Client: The target is a helix-turn-helix transcriptional regulator from Candidatus Lokiarchaeota archaeon, possibly just one domain of it. The starting binder is an antibody Fv.
Target sequence: METPKKLENMRKELEIISEKTRYKILLTLLASEKSLSFSRLREILPSIPENNLNYHLKILKENNFIKNEKRIGYKRSEPRSFYSLSKKSIDLFDNLGLTAVKEEFQALFKQMT
Starting VH and VL: VH: QVQLVQSGAEVKKPGASVKVSCKASGYTSTKYITHWVRQAPGQGLEWMGYIIVKVGMTEYNQKFKDRVTMTRDTSTSTVYMELSSLRSEDTAVYYCARNILAEENEEYWGQGTLVTVSS VL: DVVMTQSPLSLPVTLGQPASISCRSSQSLLLSEGDSLLHWFQQRPGQSPRRLIYKGSNRSSGVPDRFSGSGSGTDFTLKISRVEAEDVGVYYCSQTYQSPITFGGGTKVEIK

Folding the sequences together gives this model.
Amino acid sequence: METPKKLENMRKELEIISEKTRYKILLTLLASEKSLSFSRLREILPSIPENNLNYHLKILKENNFIKNEKRIGYKRSEPRSFYSLSKKSIDLFDNLGLTAVKEEFQALFKQMT
Amino acid sequence: QVQLVQSGAEVKKPGASVKVSCKASGYTSTKYITHWVRQAPGQGLEWMGYIIVKVGMTEYNQKFKDRVTMTRDTSTSTVYMELSSLRSEDTAVYYCARNILAEENEEYWGQGTLVTVSS
Amino acid sequence: DVVMTQSPLSLPVTLGQPASISCRSSQSLLLSEGDSLLHWFQQRPGQSPRRLIYKGSNRSSGVPDRFSGSGSGTDFTLKISRVEAEDVGVYYCSQTYQSPITFGGGTKVEIK
């Protein structure tokens, strides 16, 4: 049995990732092998307005559930934000029994190569 | 080469349901999104929704939300779209399309499936 | 829903001449990063659609450079610098800024 502090920390983290919009963001990133640009996330999740998406990405980043990387892409002068799951998120999904989704993803990706 | 092969044409009565399949052949990946787009005879394109194949997450056009269901079978690389409570205005060619929003060269369309709803 | 309005609805063109198609959205499609989530599709007679242009001005791979897109926000243009016989078909703009994804009504390009 975890200590009372460790259980409270796990409960707080589950609250962060269980919010409907943040859950959709995390599942989208889980399904992807590569980081996704902000514009790509907006196109995949067109029901989430830009300001709302930014708000939730900020919460996920501040709580170390996602990583944000800025890149200057080909033919661009301004850096663009790219997002991917942190190791914490991957480990948490494994602990919550979401490994089947990850394994399904990996098996199908191997078929592609 | 990747191809999306759809099930054959169907004729339905009003009130019935139709389930159209879309199977990927060749090299395939489930990290991509499959969209369903329909086209009534002589008319333009209408987006019905999509499924993110790897996680089964869906987004439906609210116009169809209560009548459309998209599912997948990852073992056969097949996506399904089922439309219930059919009406004559649902007569259309139904297309599946992979990654029509992607920036990469991975856009593919099925050949289309004509669904005719007549009394 | 975001309404996409195309003009003209029908565009007869002489071979080798330019063609221009307009698309206007009922609201801005511009992201704060500078991308406009507006795309162009071509549907040749009897065929499935295919994407020509994404995010306003980017050609999809395999699309001839006679096709170009321009515009931002609410007003977008697809141009064909010199129309060829294979360019006959219906052209649709589409937005992915807001659910539901919507298409314009189409512009039928034909050779006169």
């Amino acid at each position: 049995m975890e200590t009372p502090k460790k259980l409270e920390n796990m409960r707080k983290e589950l609250e962060i990732i269980s919010e409907k919009t943040r859950y959709k963001i995390l599942l989208t990133l889980l399904a992807s092998e590569k980081s996704l640009s902000f514009s790509r996330l907006r196109e995949i999740l067109p029901s989430i307005p830009e300001n709302n998406l930014n708000y939730h990405l900020k919460i996920l980043k501040e709580n170390n559930f996602i990583k944000n990387e800025k890149r200057i892409g080909y033919k661009r002068s301004e850096p663009r934000s790219f997002y991917s799951l942190s190791k914490k998120s991957i480990d948490l999904f494994d602990n919550l029994g979401l490994t089947a989704v990850k394994e399904e993803f990996q098996a199908l990706f191997k078929q592609m190569t | 080469q990747v191809q999306l092969v759809q099930s054959g044409a169907e004729v339905k009565k009003p009130g019935a349901s139709v389930k159209v399949s879309c199977k990927a052949s060749g090299y395939t990946s489930t990290k991509y999104i499959t969209h369903w787009v329909r086209q009534a005879p002589g008319q333009g394109l209408e987006w019905m929704g999509y499924i993110i194949v790897k996680v089964g997450m869906t987004e439906y056009n609210q116009k169809f939300k209560d009548r459309v269901t998209m599912t997948r079978d990852t073992s056969t690389s097949t996506v399904y779209m089922e439309l219930s409570s059919l009406r004559s205005e649902d007569t259309a060619v139904y297309y599946c399309a992979r990654n029509i929003l992607a920036e990469e060269n991975e856009e593919y369309w099925g050949q289309g499936t004509l669904v005719t709803v007549s009394s | 829903d975001v309404v996409m309005t195309q003009s003209p609805l029908s565009l007869p063109v002489t071979l080798g001449q330019p063609a221009s198609i307009s698309c206007r959205s009922s609201q801005s499609l511009l992201l704060s990063e500078g991308d406009s989530l507006l795309h162009w599709f071509q549907q040749r007679p009897g065929q499935s659609p295919r994407r020509l242009i994404y995010k306003g001005s980017n050609r999809s791979s395999g699309v001839p450079d006679r096709f170009s897109g321009s515009g931002s926000g609410t007003d977008f243009t697809l141009k064909i610098s010199r129309v060829e016989a294979e360019d006959v078909g219906v052209y649709y703009c589409s937005q992915t800024y807001q659910s539901p994804i919507t298409f314009g009504g189409g512009t039928k390009v034909e050779i006169k």
Where does the antibody sit?

Consultant: It sits mainly on helices and the loops beside them. All binding effects here are predictions from a model that scores computer-generated interfaces; neither structures nor outcomes are measured. Numbering runs sequentially along each chain, not by an antibody scheme.

VH covers a nonpolar patch around the target's Leu27, Ala31 and Ile44, with Lys34 at its edge. VL lies over a charged, polar stretch: Ser39, Arg42, Glu43 and Glu50, plus Arg76 and Arg80. Its first CDR, L1, supplies most of the VL contacts.

Client: Start in L1, with VL Leu31→Ile + VL Leu37→Arg. Leu31 packs against target Ser39, Arg42 and Glu50, and Leu37 against Glu43. In a hypothetical where the starting design acquires both, which direction would binding move?

Consultant: Downward, most likely, and by a large predicted margin, so the start remains the best design so far. The model places neither new side chain confidently, so there are no new contacts to read. Arg might have been expected to suit Glu43, but the likelier story is that losing nonpolar surface at 37 costs more than the charge returns.

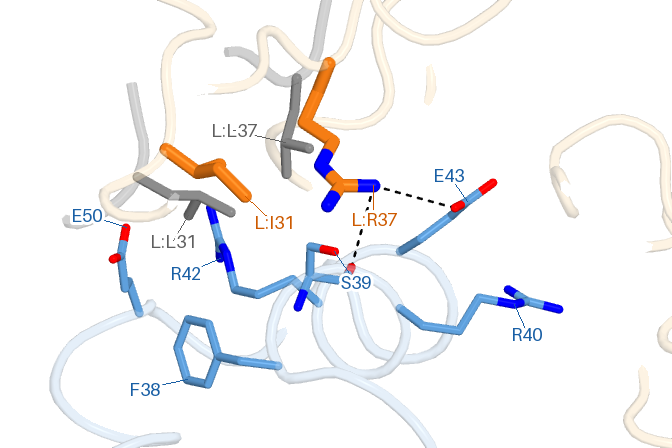
VL Leu31→Ile and VL Leu37→Arg near target Ser39, Arg42, Glu43 and Glu50, with old side chains gray, new ones orange and target residues blue. Throughout, dashed lines are the polar contacts of just the one model drawn; a bond that most other predictions lack is treated as absent in the text.

Client: Next, VH Ile33→Phe + VL Ser32→Tyr. Ile33, in H1, packs on target Ile44. Ser32, in L1, hydrogen-bonds to Glu50 through both its backbone and its side chain. Would this variant bind better or worse than the best design so far?

Consultant: Worse than the reference, by prediction, so neither substitution is kept. Phe33 still packs on Ile44. Tyr32 keeps the backbone bond to Glu50, packs there and on Asn51, and hydrogen-bonds to Asn51. Those additions don't explain the loss; perhaps Tyr is simply too bulky where small Ser fits.

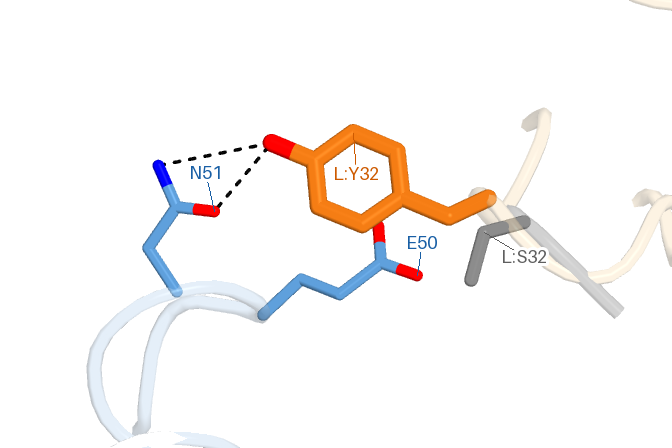
VL Ser32→Tyr beside target Glu50 and Asn51.

Client: What about a charge at that position: VL Ser32→Arg + VL Leu37→Asp? The old contacts are Ser32's two bonds to Glu50 and Leu37's packing on Glu43. Does this variant bind the target more tightly than the best design so far does?

Consultant: No, much less tightly, according to the model, and the start stands. Arg32 does form a salt bridge with Glu50 and a hydrogen bond to Asn51, but Asp37 has no steady contact. Nearby, VL Asp35 loses its bonds to Ser39 and Arg80. A likely contributor is Asp37, which puts a negative charge where Leu had packed on the negative Glu43.

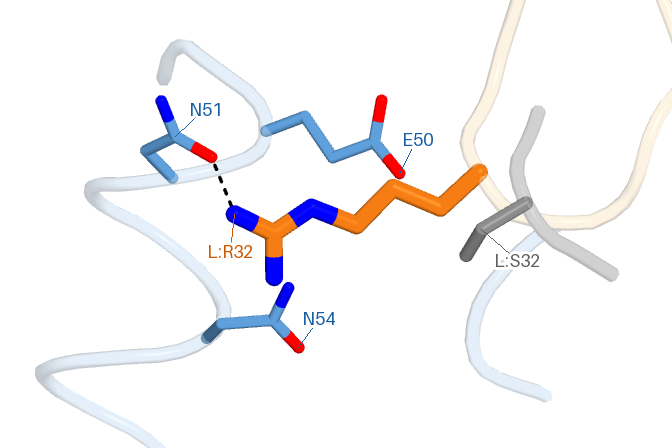
VL Ser32→Arg beside target Glu50, Asn51 and Asn54.

Client: Now larger aromatics: VH Met57→Tyr + VL Tyr97→Trp. Met57, in H2, packs on target Lys24 and Leu27; Tyr97, in L3, hydrogen-bonds to Arg42 through its backbone. If both were made, would binding suffer?

Consultant: Yes, binding would be expected to suffer badly, and the start is retained. Neither new residue has a trustworthy placement. One possible reason is that rigid, bulky Tyr replaces flexible Met at 57, but the pair can't be separated.

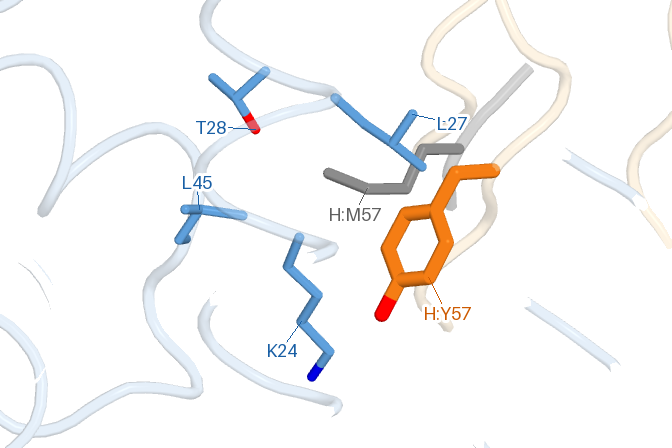
VH Met57→Tyr near target Lys24, Leu27, Thr28 and Leu45.

Client: Consider VH Glu103→Leu + VL Leu31→Gly. Glu103, in H3, sits near the like-charged target Glu43, while Leu31 packs on Ser39, Arg42 and Glu50. Which direction does binding move?

Consultant: Downward, steeply, in the prediction; the best design so far is unchanged. Again the model gives no dependable contacts for the new residues. Gly has no side chain to replace Leu31's packing, which probably hurts. Removing Glu103's apparent charge clash doesn't rescue the pair.

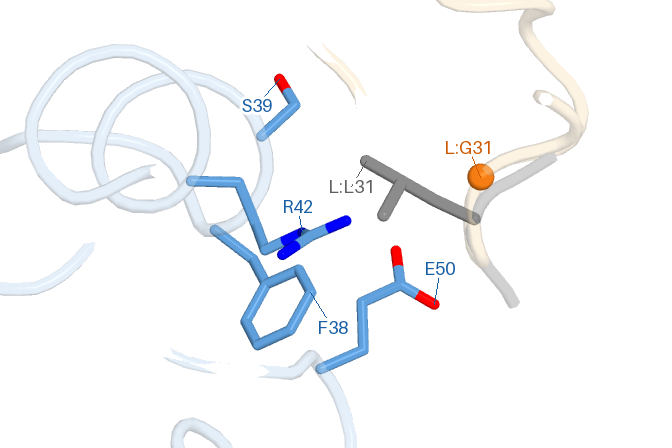
VL Leu31→Gly near target Phe38, Ser39, Arg42 and Glu50.

Client: Then VH Thr30→Gly + VL Leu37→Ser. Thr30, in H1, has no steady target contact, and Leu37 packs on Glu43. In a hypothetical where the best design so far acquires both, which way would binding go?

Consultant: Downward, most likely, though the predicted loss is not among the large ones. The start stays. Neither Gly30 nor Ser37 holds a steady contact, and VL Leu31 and Asp35 lose some of theirs, to Glu50 and Ser39. Small, polar Ser probably can't replace Leu's nonpolar packing, though Gly30 could also contribute.

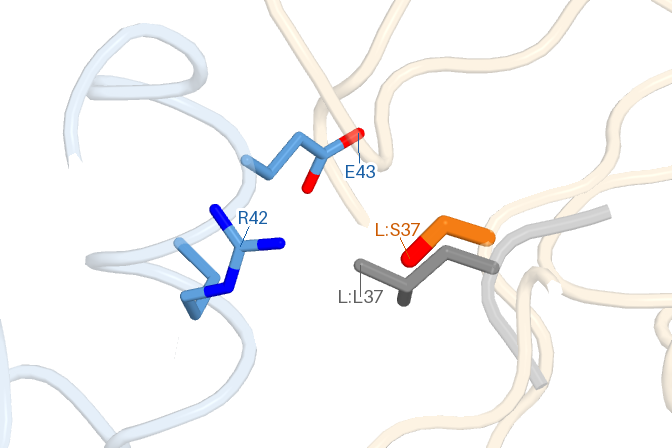
VL Leu37→Ser near target Arg42 and Glu43.

Client: Try VH Lys31→Asn + VL Gln98→Gly. Lys31, in H1, lies near target Lys34, a like charge. Gln98, in L3, only grazes Pro46. Would this variant bind better or worse than the best design so far?

Consultant: Better than the reference, as modelled, so both substitutions are carried forward. Asn31 packs on target Ser32 and hydrogen-bonds to its backbone; Gly98 still only grazes Pro46. Swapping a positive charge near Lys34 for a neutral polar group may help, but the two changes aren't tested apart.

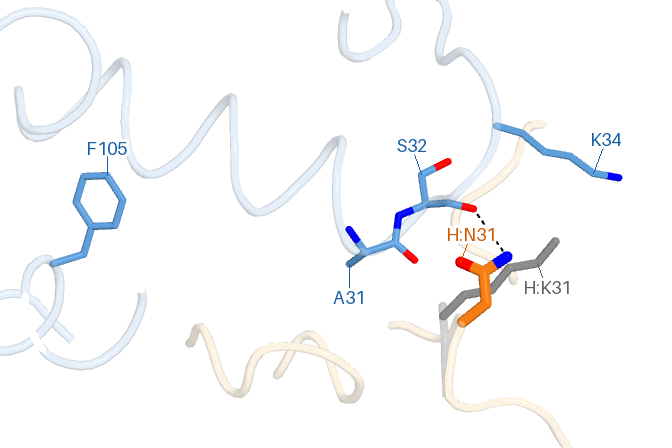
VH Lys31→Asn near target Ala31, Ser32, Lys34 and Phe105.

Client: From that new best, VL Glu33→Leu + VL Leu37→Asn. Glu33 packs on target Phe38 and hydrogen-bonds to the backbone of Ser81; Leu37 now packs on Arg42. Does this variant bind more tightly?

Consultant: No, far less tightly, by prediction, and neither is kept. The new side chains can't be placed reliably. Leu33 cannot make the hydrogen bond Glu33 made, and polar Asn37 is a poor substitute for nonpolar Leu; either or both may be responsible.

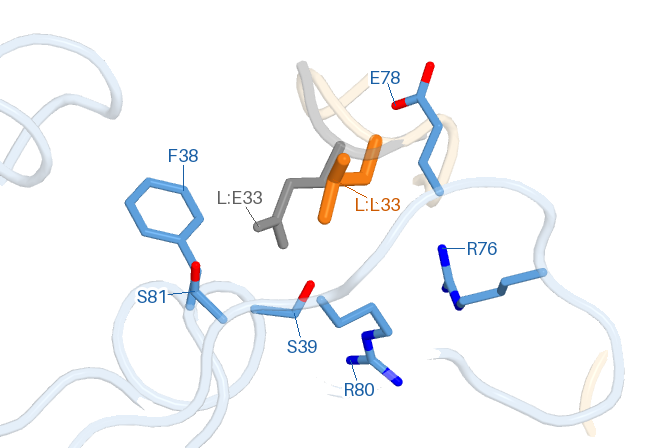
VL Glu33→Leu near target Phe38, Ser39, Arg76, Glu78, Arg80 and Ser81.

Client: Stay in L1 with VL Ser32→Ile + VL Gly34→Ile. Ser32 bonds to target Glu50 through backbone and side chain; Gly34 has no steady contact. If both were made, would binding suffer?

Consultant: Yes, binding would suffer heavily in the model's estimate, and the best design so far is unchanged. Ile32 packs on Phe38 and Glu50 and keeps the backbone bond, but its nonpolar side chain can't replace Ser's hydrogen bond. Ile34 merely brushes Arg76 and Glu78. The lost polar contact probably matters, as may the added bulk at 34.

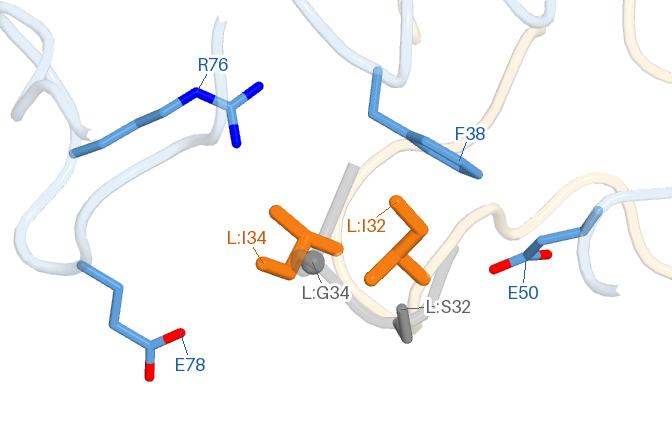
VL Ser32→Ile and VL Gly34→Ile near target Phe38, Glu50, Arg76 and Glu78.

Client: Return to H1: VH Asn31→Tyr + VL Leu37→Ser. Asn31 packs on target Ser32 and bonds to its backbone, while Leu37 packs on Arg42. Which direction does binding move?

Consultant: Downward, in the prediction, so Asn31 and Leu37 stay. Tyr31 only skims Ala31 and Ser32, and Ser37 only skims Glu43. VL Glu33 gains a salt bridge with Arg80 and bonds to Ser39, yet the variant still ranks lower. The weakened contacts at both changed positions are the likely reason.

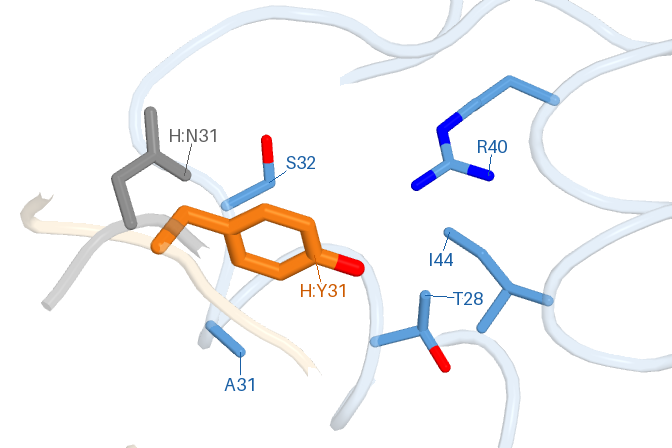
VH Asn31→Tyr near target Thr28, Ala31, Ser32, Arg40 and Ile44.

Client: Now VH Leu101→Met + VL Asn58→Ala. Leu101, in H3, packs on target Ala31 and Ser32, and its backbone hydrogen-bonds to Arg40. Asn58, in L2, just reaches Lys75. In a hypothetical where the best design so far acquires both, which direction would binding move?

Consultant: Downward, most likely, and neither is adopted. Met101 loses the old contacts and comes only marginally near Glu43; Ala58 touches nothing steadily. Met is also nonpolar, so polarity doesn't explain the result. The lost contacts at 101 probably matter, with Ala58's share unknown.

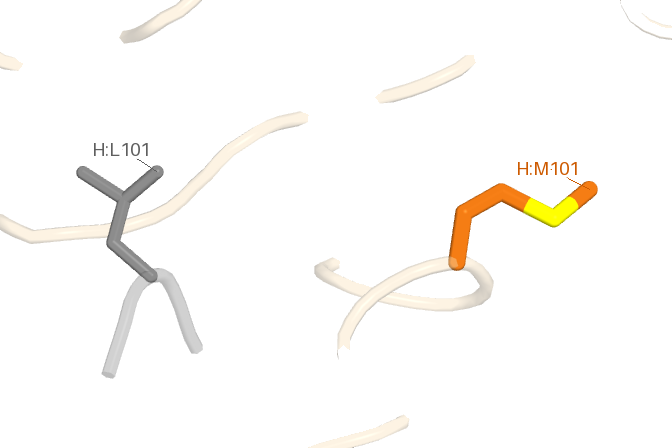
VH Leu101→Met, with the old binder laid onto the new pose and no target residue close enough to be drawn.

Client: What of VH Glu103→Gly + VL Ser32→Arg? In the current best, Glu103 forms a salt bridge with target Arg80 and a hydrogen bond to Ser37. Ser32 still has its two bonds to Glu50. Would this variant bind better or worse?

Consultant: Worse than the reference, the model predicts, so both originals remain. Gly103 has no steady contact. Arg32 keeps the backbone bond and packs on Glu50, this time without a salt bridge. A plausible cause is the loss of Glu103's charge, since Gly can't pair with Arg80, but Arg32 may share the blame.

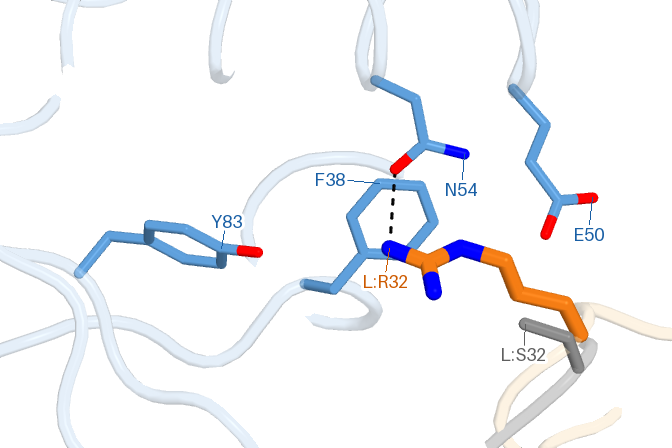
VL Ser32→Arg near target Phe38, Glu50, Asn54 and Tyr83.

Client: Next is VH Ile52→Leu + VH Asn105→Asp. Ile52, in H2, only lightly meets target Thr28, Ala31 and Ile44; Asn105, in H3, has no steady contact. Does this variant bind more tightly than the best design so far does?

Consultant: Yes, more tightly, by prediction, and both substitutions join the best design. Leu52 packs on Thr28 and Ala31, while Asp105 barely reaches Tyr74. VH Glu103 also pairs with Lys34, and VH Glu104 packs on Arg40. The fuller nonpolar contact at 52 may help, though the gain can't be assigned to either substitution alone.

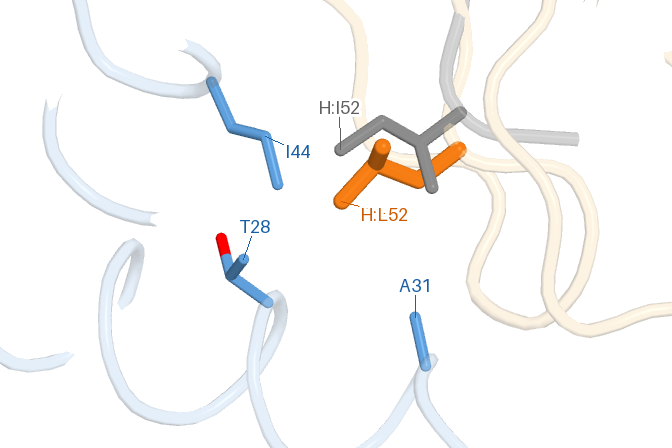
VH Ile52→Leu near target Thr28, Ala31 and Ile44.

Client: Then test the reverse at two positions: VH Asn31→Lys + VH Leu52→Ile. Asn31 now packs on target Ser32 and Glu33, and Leu52 on Thr28 and Ala31. If both were made, would binding suffer?

Consultant: No, it would be expected to hold steady, and the best design so far keeps Asn31 and Leu52. Lys31 and Ile52 both make only slight contact, so the thinner packing doesn't show up in the ranking. That tempers the earlier explanations: Asn31 and Leu52 may matter less than their contacts suggest, or the two reversals may offset each other.

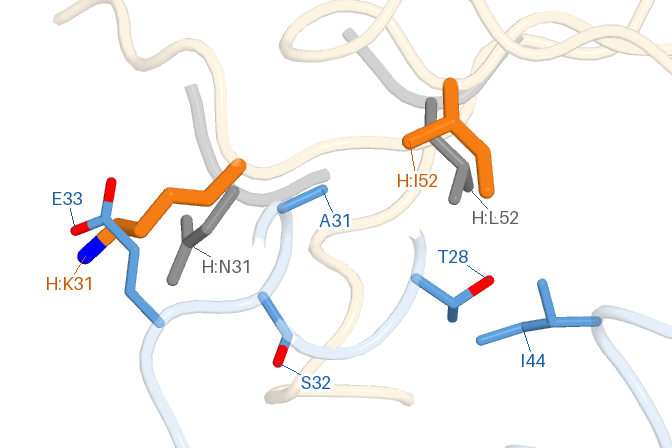
VH Asn31→Lys and VH Leu52→Ile near target Thr28, Ala31, Ser32, Glu33 and Ile44.

Client: And VH Asn31→Asp + VH Leu101→Val? Asn31 packs on target Ser32 and Glu33. Leu101 packs on Ala31, Ser32 and Ile44, with its backbone bonded to Arg40. Which direction does binding move?

Consultant: Downward, the model predicts, so neither is carried forward. Asp31 has no steady contact, and Val101 packs on Glu43 instead. Asp105 gains a salt bridge with Lys34, but Glu103 loses its own. Negative Asp31 is a poor match for nearby Glu33, and smaller Val may fill the 101 site less well; either could contribute.

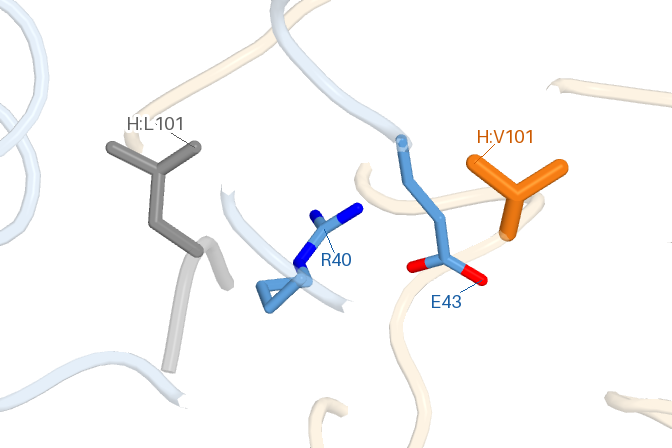
VH Leu101→Val near target Arg40 and Glu43, with the old binder laid onto the new pose.

Client: Consider VH Lys54→Met + VL His39→Trp. Lys54, in H2, packs on target Ala31; His39, in L1, hydrogen-bonds to Glu43. In a hypothetical where the best design so far acquires both, which way would binding go?

Consultant: Downward, most likely, and by a wide margin; neither is kept. Met54 still packs on Ala31, while Trp39 packs on Glu43 without the hydrogen bond. VH Leu101 also loses its packing on Ala31 and Ser32. Bulky Trp replacing a hydrogen-bonding His is one plausible cause, but the contacts don't isolate it.

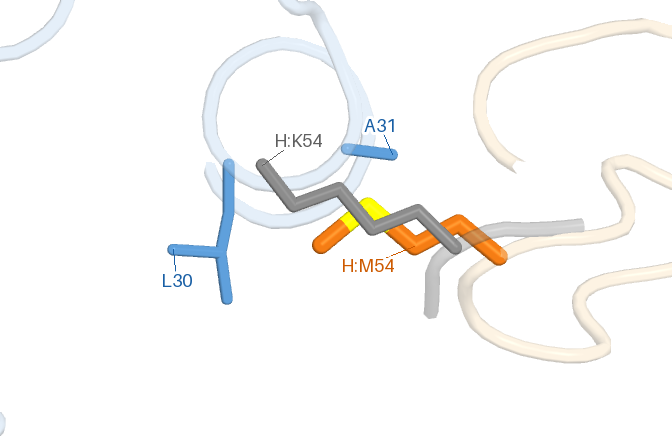
VH Lys54→Met near target Leu30 and Ala31.

Client: Which design stands as the overall best?

Consultant: The one carrying VH Lys31→Asn, VH Ile52→Leu, VH Asn105→Asp and VL Gln98→Gly. It is predicted to bind far better than the start, though whether it binds in reality is unknown.
Best design, VH and VL: VH: QVQLVQSGAEVKKPGASVKVSCKASGYTSTNYITHWVRQAPGQGLEWMGYILVKVGMTEYNQKFKDRVTMTRDTSTSTVYMELSSLRSEDTAVYYCARNILAEEDEEYWGQGTLVTVSS VL: DVVMTQSPLSLPVTLGQPASISCRSSQSLLLSEGDSLLHWFQQRPGQSPRRLIYKGSNRSSGVPDRFSGSGSGTDFTLKISRVEAEDVGVYYCSQTYGSPITFGGGTKVEIK

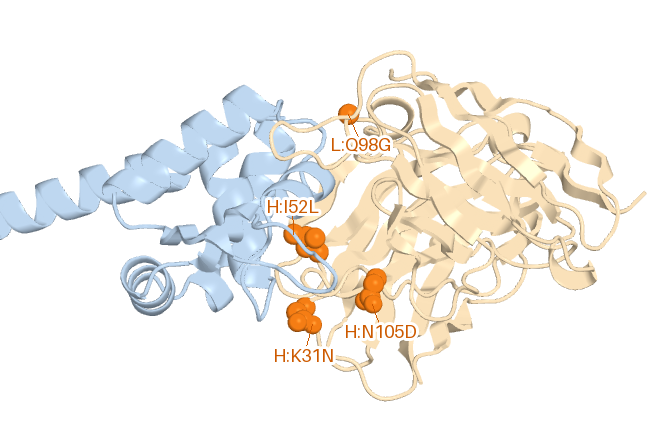
The whole complex, with the target pale blue, the binder pale orange and side chains that differ from the start shown as orange spheres.

Client: What does this target want from a binder?

Consultant: The predictions favor a nonpolar VH surface over Leu27, Ala31 and Ile44. Keep Leu at VH 101: Met and Val both rank lower, each alongside another change. Ile33 and Met57 also look worth keeping, on thinner evidence. At VH 52, Leu and Ile may both serve. At VH 31, Asn is a reasonable choice and Lys may be tolerated, while the Tyr and Asp variants fall behind.

Around that patch, charge should complement the target. Acidic VH 103 can pair with Lys34 or Arg80, and variants with Leu or Gly there do worse. In L1, keep Glu33 and Asp35 facing the target's Ser39, Arg76, Arg80 and Ser81; Asp35 itself is never varied.

L1 also needs small, polar Ser at 32 beside Glu50: Tyr, Arg and Ile all appear in weaker variants, even when they gain contacts. Leu suits 31 and 37. Ile and Gly at 31, and Arg, Asp, Ser and Asn at 37, all appear in losing pairs. His39 is best left alone, given its bond to Glu43.

So avoid polar or charged replacements at VL 37, bulk at VL 32, and added negative charge near Glu33 or Glu43. Every variant changes two residues, so these are leanings rather than proven single-residue effects. A new contact, even a salt bridge, doesn't guarantee a better predicted binder.